Reshaping a nanobody against a bacterial ArsR-type protein

An arginine stood on one of the target's helices, offering a binder both a positive charge to pair with and a long stem to pack against. The target was a bacterial HTH ArsR-type domain-containing protein, and the binder was a nanobody. All structures and binding effects described here were predicted by computer, and none was measured in a laboratory.

Target sequence: MTMVAGPPWDGLDKIIHVRARLGIVASLAARGAMSFGDLKETLEMSDGNLSVHVRTLEEAGYLEVTKEFVRRRPRTTMRLTTRGEQAFRDYVDCLESIVSPNNKR

Starting nanobody: EVQLLESGGGLVQPGGSLRLSCAASGRITFLLMVAWFRQAPGKERELVSEINWNGNIYYADSVKGRFTISRDNSKNTLYLQMNSLKPEDTAVYYCNALVVVGRRIGLYWGQGTLVTVSS

Predicted complex (target, then binder):
């Protein structure tokens, strides 16, 4: 571990460490798969804003979009990938080291 | 559960000042990213000011030099000092925060506080 490289914040995943995207990732981590509508309502985001950030996370390999049919209706569901789950755990670990370097909670 | 509660809104004349507060309650390890947004009637919610993850502060061009964002981590409270208020500042003001609780992180909005700038 190179403690002399840049500020401690350099270890925070820049794709995740954005207000909207952290909200998306944290929601999916806590609740599992969510529809686009449920995620939009939970985060109180516009369709356009949410779509842009979901696309960024999907392109990074952090979430996947699955189209399902519920009672003969299409439903778009988002879920963290294994890579996304690990990236979020690493993000939380990094954050804890920044705020509580001797004793984490 | 985490709640954000804004206060300090009201009716003020042009050129006046108001200080908004946003108190975070519940089990909180700390506030990671904090911001003030506003929404005027018929308009989209817009970012007014933000304290970033590295402590840097952002202000929208329309409020630079007139508004000051600050925080008190010991009280889990975010502030917005609004000076030289103009009718164009009339809006519902919302606080927004990424809140850390143990190893969980959530995005929270307050319910808003109305600021009216009118003679």
């Amino acid at each position: 571990m190179t403690m002399v490289a840049g500020p401690p914040w350099d270890g925070l995943d820049k794709i995740i460490h954005v207000r909207a995207r952290l909200g998306i990732v944290a929601s999916l981590a806590a609740r599992g798969a969510m529809s686009f509508g449920d995620l939009k309502e939970t985060l109180e985001m516009s369709d356009g804003n949410l779509s842009v950030h979901v696309r960024t996370l999907e392109e990074a390999g952090y979430l996947e979009v699955t189209k399902e049919f519920v009672r003969r209706r299409p439903r778009t569901t988002m879920r963290l990938t294994t890579r996304g789950e690990q990236a979020f755990r690493d993000y939380v670990d990094c954050l804890e080291s920044i705020v509580s370097p001797n004793n984490k909670r | 559960e985490v709640q954000l509660l804004e206060s300090g809104g009201g009716l003020v004349q042009p050129g006046g000042s108001l200080r908004l507060s946003c108190a975070a309650s519940g089990r909180i390890t700390f506030l990671l990213m904090v911001a003030w947004f506003r929404q005027a009637p018929g308009k989209e919610r817009e970012l007014v000011s933000e304290i970033n993850w590295n402590g840097n502060i952002y202000y929208a061009d329309s409020v630079k030099g007139r508004f000051t964002i600050s925080r008190d981590n010991s009280k889990n409270t975010l502030y917005l000092q609004m000076n030289s208020l103009k009718p164009e500042d009339t809006a519902v003001y919302y606080c927004n925060a990424l809140v850390v609780v143990g190893r969980r992180i959530g995005l929270y909005w307050g319910q808003g506080t109305l600021v009216t700038v009118s003679s």

Residues are numbered sequentially along each chain, without an antibody numbering scheme. In the starting model that arginine, Arg19, was surrounded by the binder's Met33, Phe37, Glu50, Asn96, Leu98 and Leu107. Nearby, the binder's CDR1 and CDR3 loops lay against the target's Leu22, Tyr91, Leu95 and Val99, while CDR2 reached its Trp9 and His17. Each mutant was made from the running best, initially this design, and compared with it.

The first mutant combined L32Y in CDR1 with E50D in CDR2, and it scored below the starting design. The binder's Leu32 had rested on the target's Leu95, and its Glu50 had formed a salt bridge with Arg19. The mutant could not be placed reliably on the target, so the cost might have come from the bulkier ring, the shorter acid or both.

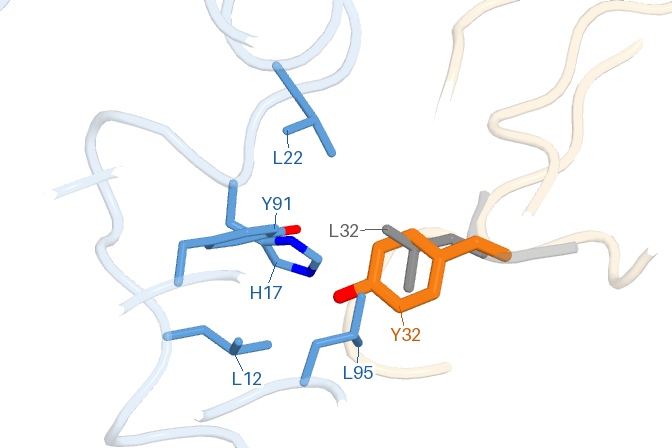
L32Y laid onto the earlier pose near the target's Leu22, Tyr91 and Leu95, with the old side chain gray, the new one orange and target residues blue. Only one of the repeated predictions is pictured each time, with dashes for its possible hydrogen bonds; the description keeps to bonds found in a majority of the models.

M33F in CDR1, paired with N52D in CDR2, was computed to be strongly favorable. The binder's Met33 had touched the target's His17 and Arg19, and Phe33 kept both while also reaching Val18 and Leu22. Position 52 had no lasting contact as either asparagine or aspartate, and the binder's Arg45 traded its salt bridge with the target's Glu44 for packing. Broader coverage by the flat ring was a plausible explanation, although the changes were not tested separately. Both entered the running best.

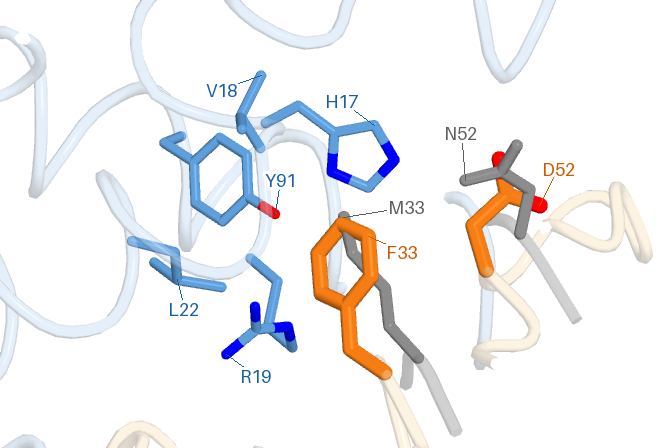
M33F and N52D, with the target's His17, Val18, Arg19 and Leu22.

Making L32G and F33I together was expected to hurt badly. These CDR1 neighbors had covered a stretch of the target from His17 and Arg19 across Leu22 to Tyr91 and Leu95, and no dependable pose emerged without them. Glycine removed one side chain and isoleucine shrank the other, probably leaving too little nonpolar surface.

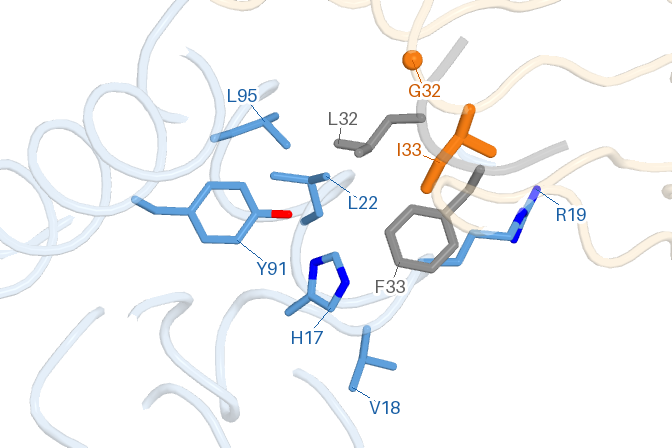
F33I and L32G, with the target's His17, Arg19, Leu22 and Leu95.

The CDR3 pair N96V and I105P scored far below the running best. The binder's Asn96 had only grazed Arg19, whereas its Ile105 had nestled against the target's Leu22, Phe88 and Tyr91. The mutant's placement was uncertain. Proline restricts the backbone and lacks an amide hydrogen, so it may have distorted the loop, but the loss of the polar asparagine could also have contributed.

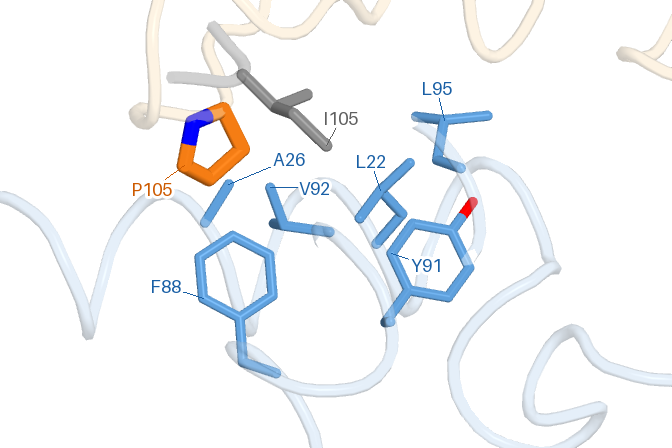
I105P laid onto the earlier pose, near the target's Leu22, Phe88 and Tyr91.

N54Q, in CDR2, scored about level with the running best and was not kept. Asparagine and glutamine both leaned on the target's Trp9, so lengthening the side chain by one carbon apparently offered nothing new.

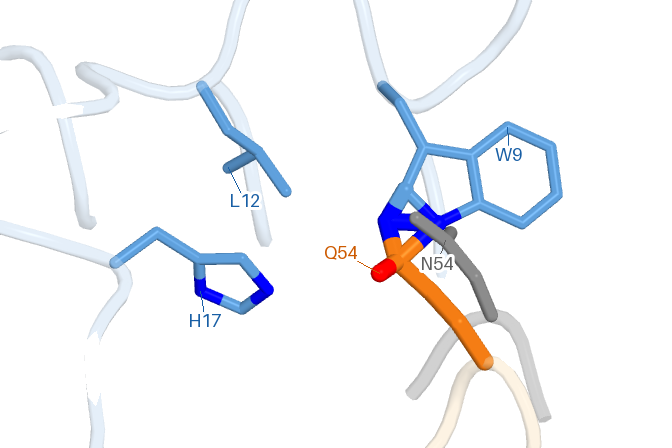
N54Q, with the target's Trp9, Leu12 and His17.

The charge reversal E50R was computed to be highly unfavorable. The binder's Glu50 had been paired with the target's Arg19, and the mutant had no convincing pose. The likely reason was that an attraction had been replaced by repulsion between two arginines.

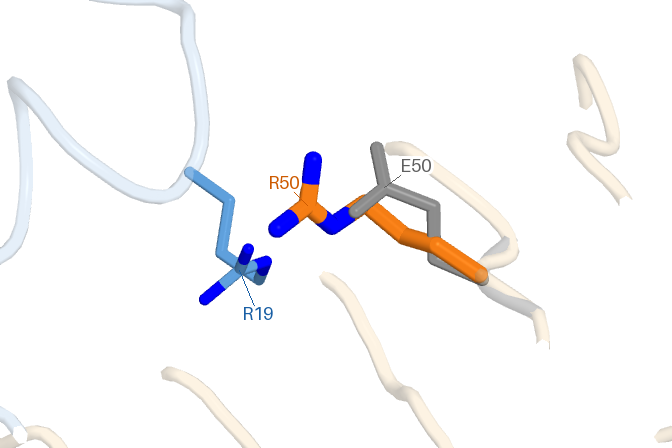
E50R laid onto the earlier pose, beside the target's Arg19.

W53F was expected to help, and it joined the running best. In CDR2, Trp53 had lain against the target's Trp9, Ile98 and Val99. Phenylalanine kept the latter two and met Leu95 in place of Trp9. The smaller, wholly nonpolar ring may have fitted more closely against these aliphatic side chains of the target helix.

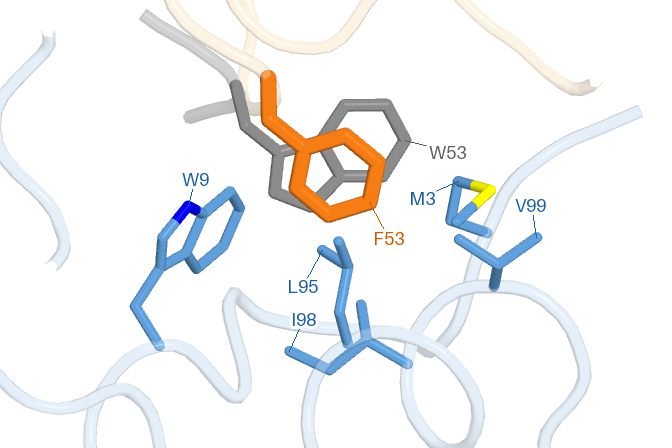
W53F, with the target's Trp9, Leu95, Ile98 and Val99.

A mutant carrying F30L in CDR1 and I105L in CDR3 scored far below the running best. The binder's Phe30 had covered the target's Leu95 and Val99, and its Ile105 had sat among Leu22, Ala26, Phe88 and Tyr91. Both changes preserved nonpolar character, yet the complex could no longer be modelled with confidence. Shape therefore seemed to matter at one or both positions.

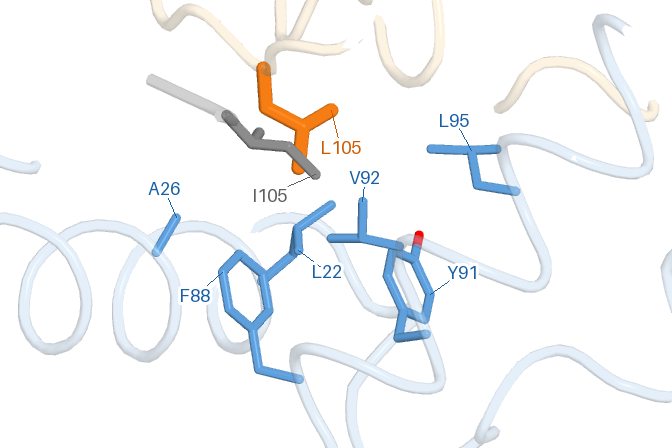
I105L, with the target's Leu22, Ala26, Phe88 and Tyr91.

L32Y, now made alone, was expected to hurt severely. The binder's Leu32 had fitted among the target's Leu22, Tyr91 and Leu95, and tyrosine yielded no trustworthy pose. Its long ring and polar hydroxyl probably did not suit that nonpolar space. This change could thus have been enough to explain the first mutant's result.

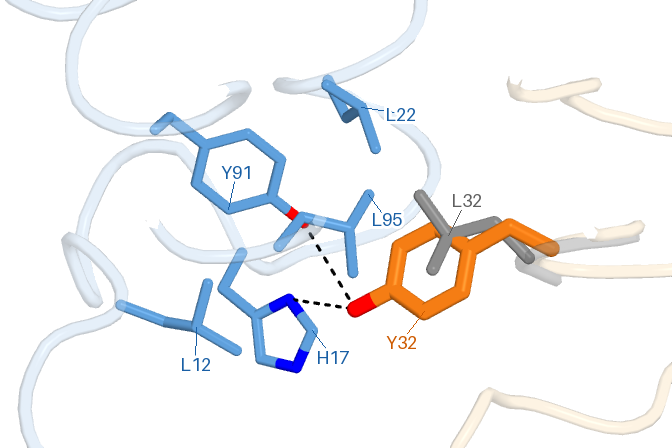
L32Y, with the target's Leu22, Tyr91 and Leu95.

With E50K, the design scored far below the running best. Lysine removed the acid that had paired with the target's Arg19, and the binder's position again became uncertain. Since lysine and arginine differ in shape but behaved alike here, their shared positive charge was the likely cause.

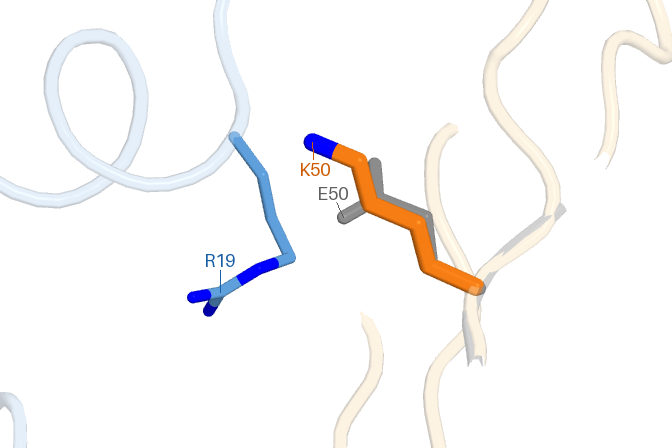
E50K laid onto the earlier pose, beside the target's Arg19.

V100L, in CDR3, was computed to be favorable and was carried forward. Valine had brushed the target's Leu95, and leucine just as lightly brushed Val99. Elsewhere, the binder's Asn54 gained a hydrogen bond to the target's His17, while its Phe30 lost contact with Leu95 and its Leu32 with Leu22. These mixed shifts did not clearly explain the gain.

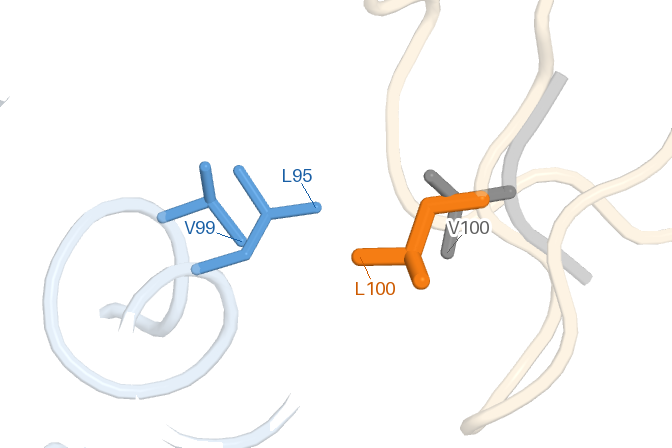
V100L, with the target's Leu95 and Val99.

L32R in CDR1 and R104D in CDR3 were together computed to be very unfavorable, and the resulting pose was unreliable. The binder's Leu32 had packed against the target's Leu95, while its Arg104 had scarcely reached the target's Ala30. Putting a charge on a nonpolar patch was a likely penalty, although the effect of reversing the CDR3 charge could not be separated from it.

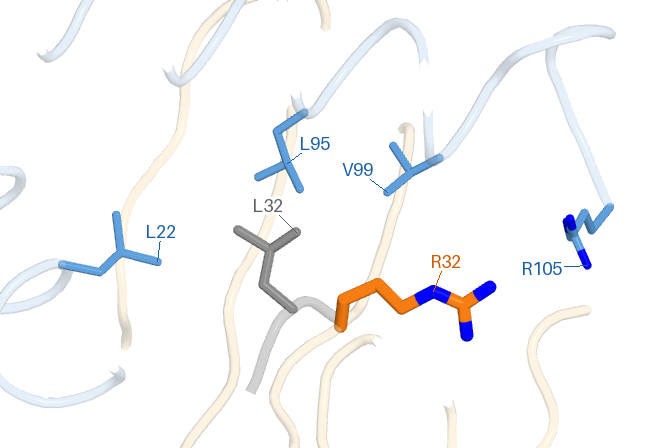
L32R, with the target's Leu22, Leu95 and Val99.

The combination of F30L and N54Q scored above the running best and replaced it. The binder's Leu30 kept the contact that phenylalanine had made with the target's Val99. Gln54 gave up asparagine's packing on Trp9 and its hydrogen bond to His17, only skimming that region. Meanwhile the binder's Asp52 formed a hydrogen bond to His17, its Leu32 regained Leu22, and its Phe53 drew away from Val99. The benefit may have come from this resettling, and neither change could be credited alone. The tolerance of Leu30 did suggest that I105L had been the costly member of the earlier pair.

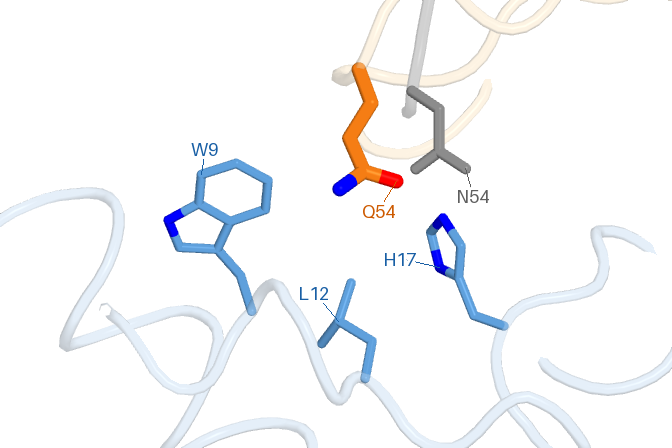
N54Q, with the target's Trp9, Leu12 and His17.

E50D by itself was computed to be roughly neutral, so glutamate stayed. Aspartate preserved both the packing and the salt bridge with the target's Arg19. Taken with the arginine and lysine mutants, this implied that negative charge mattered more than side-chain length at binder position 50.

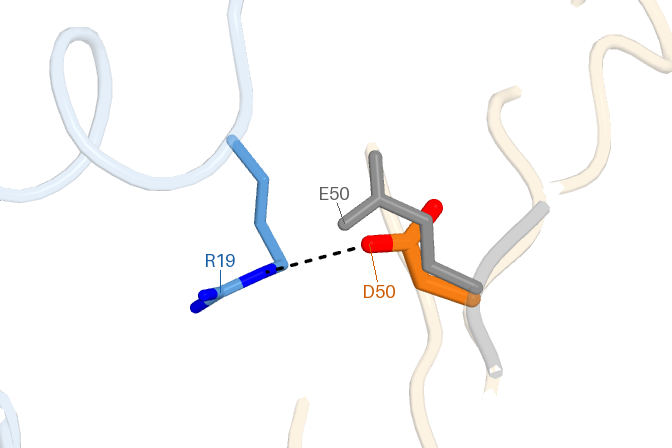
E50D, beside the target's Arg19.

L32I was expected to make little difference and was not adopted. Isoleucine met the target's Leu22 and Leu95, just as leucine had. The site apparently accepted different branching as long as the side chain remained aliphatic and of the same size.

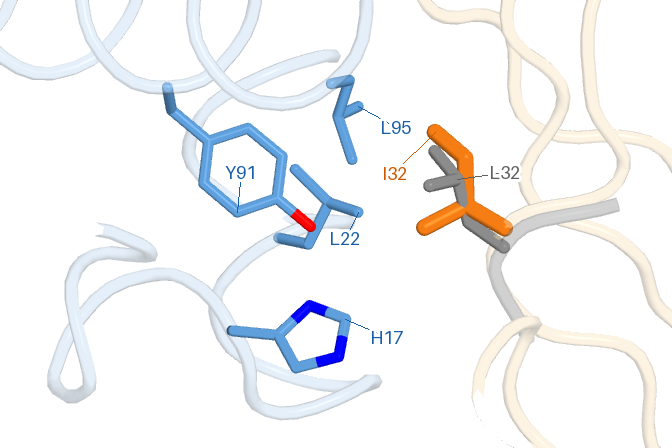
L32I, with the target's Leu22, Tyr91 and Leu95.

T29G and A35F, both in CDR1, together scored far below the running best. Position 29 stayed in faint contact with the target's Val99. Phe35 pressed against Arg19, which alanine had hardly reached, but the binder's Glu50 lost both its packing and its salt bridge with that arginine. The binder's Arg45 also stopped packing on the target's Glu44, although its Ile105 gained Leu22. The ring probably crowded out the charge pair, though glycine may also have loosened the loop.

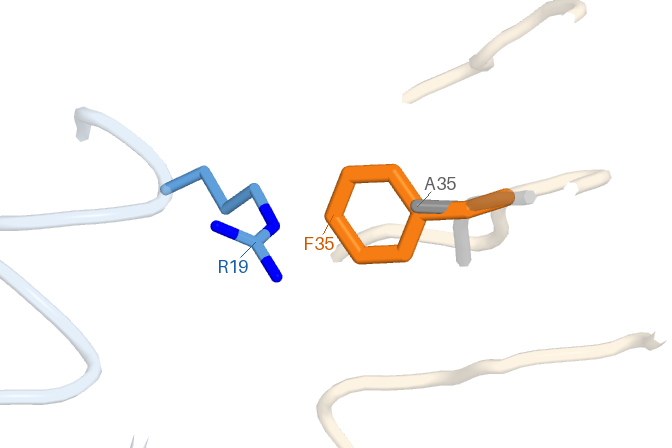
A35F, beside the target's Arg19.

F33W was expected to hurt, and phenylalanine was retained. Tryptophan touched the same target residues, His17, Val18, Arg19 and Leu22, but the hydrogen bond between the binder's Asp52 and His17 disappeared. The larger ring seemed to disturb its neighbors without reaching any additional target residue.

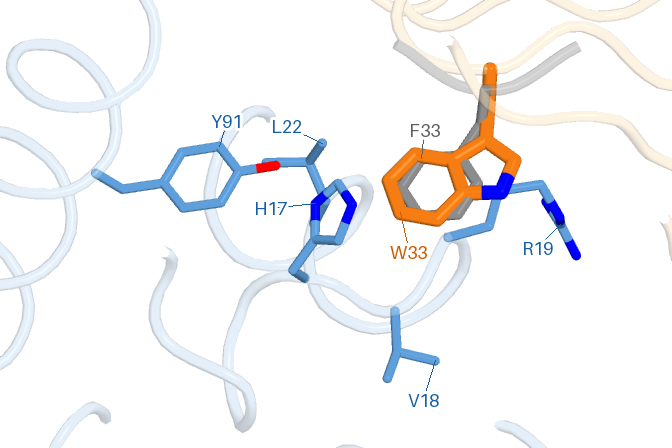
F33W, with the target's His17, Val18, Arg19 and Leu22.

The best design overall carried F30L, M33F, N52D, W53F, N54Q and V100L. It scored far above the starting nanobody, and its interface was predicted with confidence.

Final nanobody: EVQLLESGGGLVQPGGSLRLSCAASGRITLLLFVAWFRQAPGKERELVSEIDFQGNIYYADSVKGRFTISRDNSKNTLYLQMNSLKPEDTAVYYCNALVLVGRRIGLYWGQGTLVTVSS

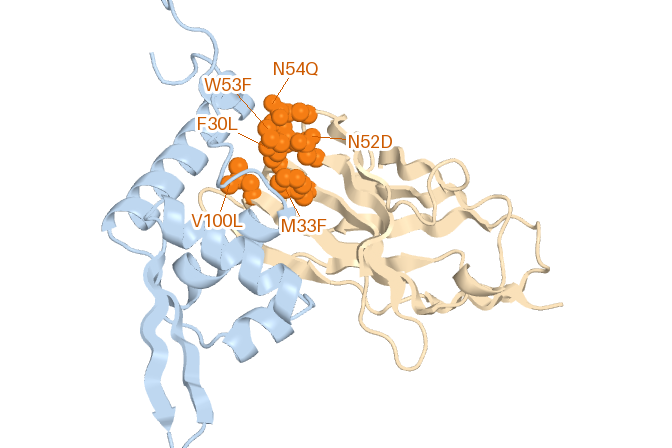
The whole final complex, with the target pale blue, the binder pale orange and the side chains that differ from the start shown as orange spheres.

The predictions favored a binder that met the target's Arg19 with an acid at position 50, either glutamate or aspartate, and flanked it with Phe33, Phe37 and Leu98. Beside this charge pair they favored closely fitted nonpolar side chains: leucine or isoleucine at binder position 32 against the target's Leu22 and Leu95, phenylalanine at 53 against Leu95 and Ile98, leucines at 30 and 100 near Val99 and Leu95, and isoleucine at 105 against Ala26, Phe88 and Tyr91. The best model also joined the binder's Asp52 to the target's His17, its Arg103 to Asp93 and Glu96, and its Arg45 to Glu44, although none of these polar links was tested alone.

The clearest things to avoid, by the same predictions, were a positive charge at binder position 50 and tyrosine at 32, while tryptophan was less suitable than phenylalanine at 33 and 53. Paired changes also cast suspicion on glycine or arginine at 32, isoleucine at 33, a bulky ring at 35, and proline or leucine at 105. Added bulk was best avoided wherever it threatened the polar contacts with the target's Arg19 and His17.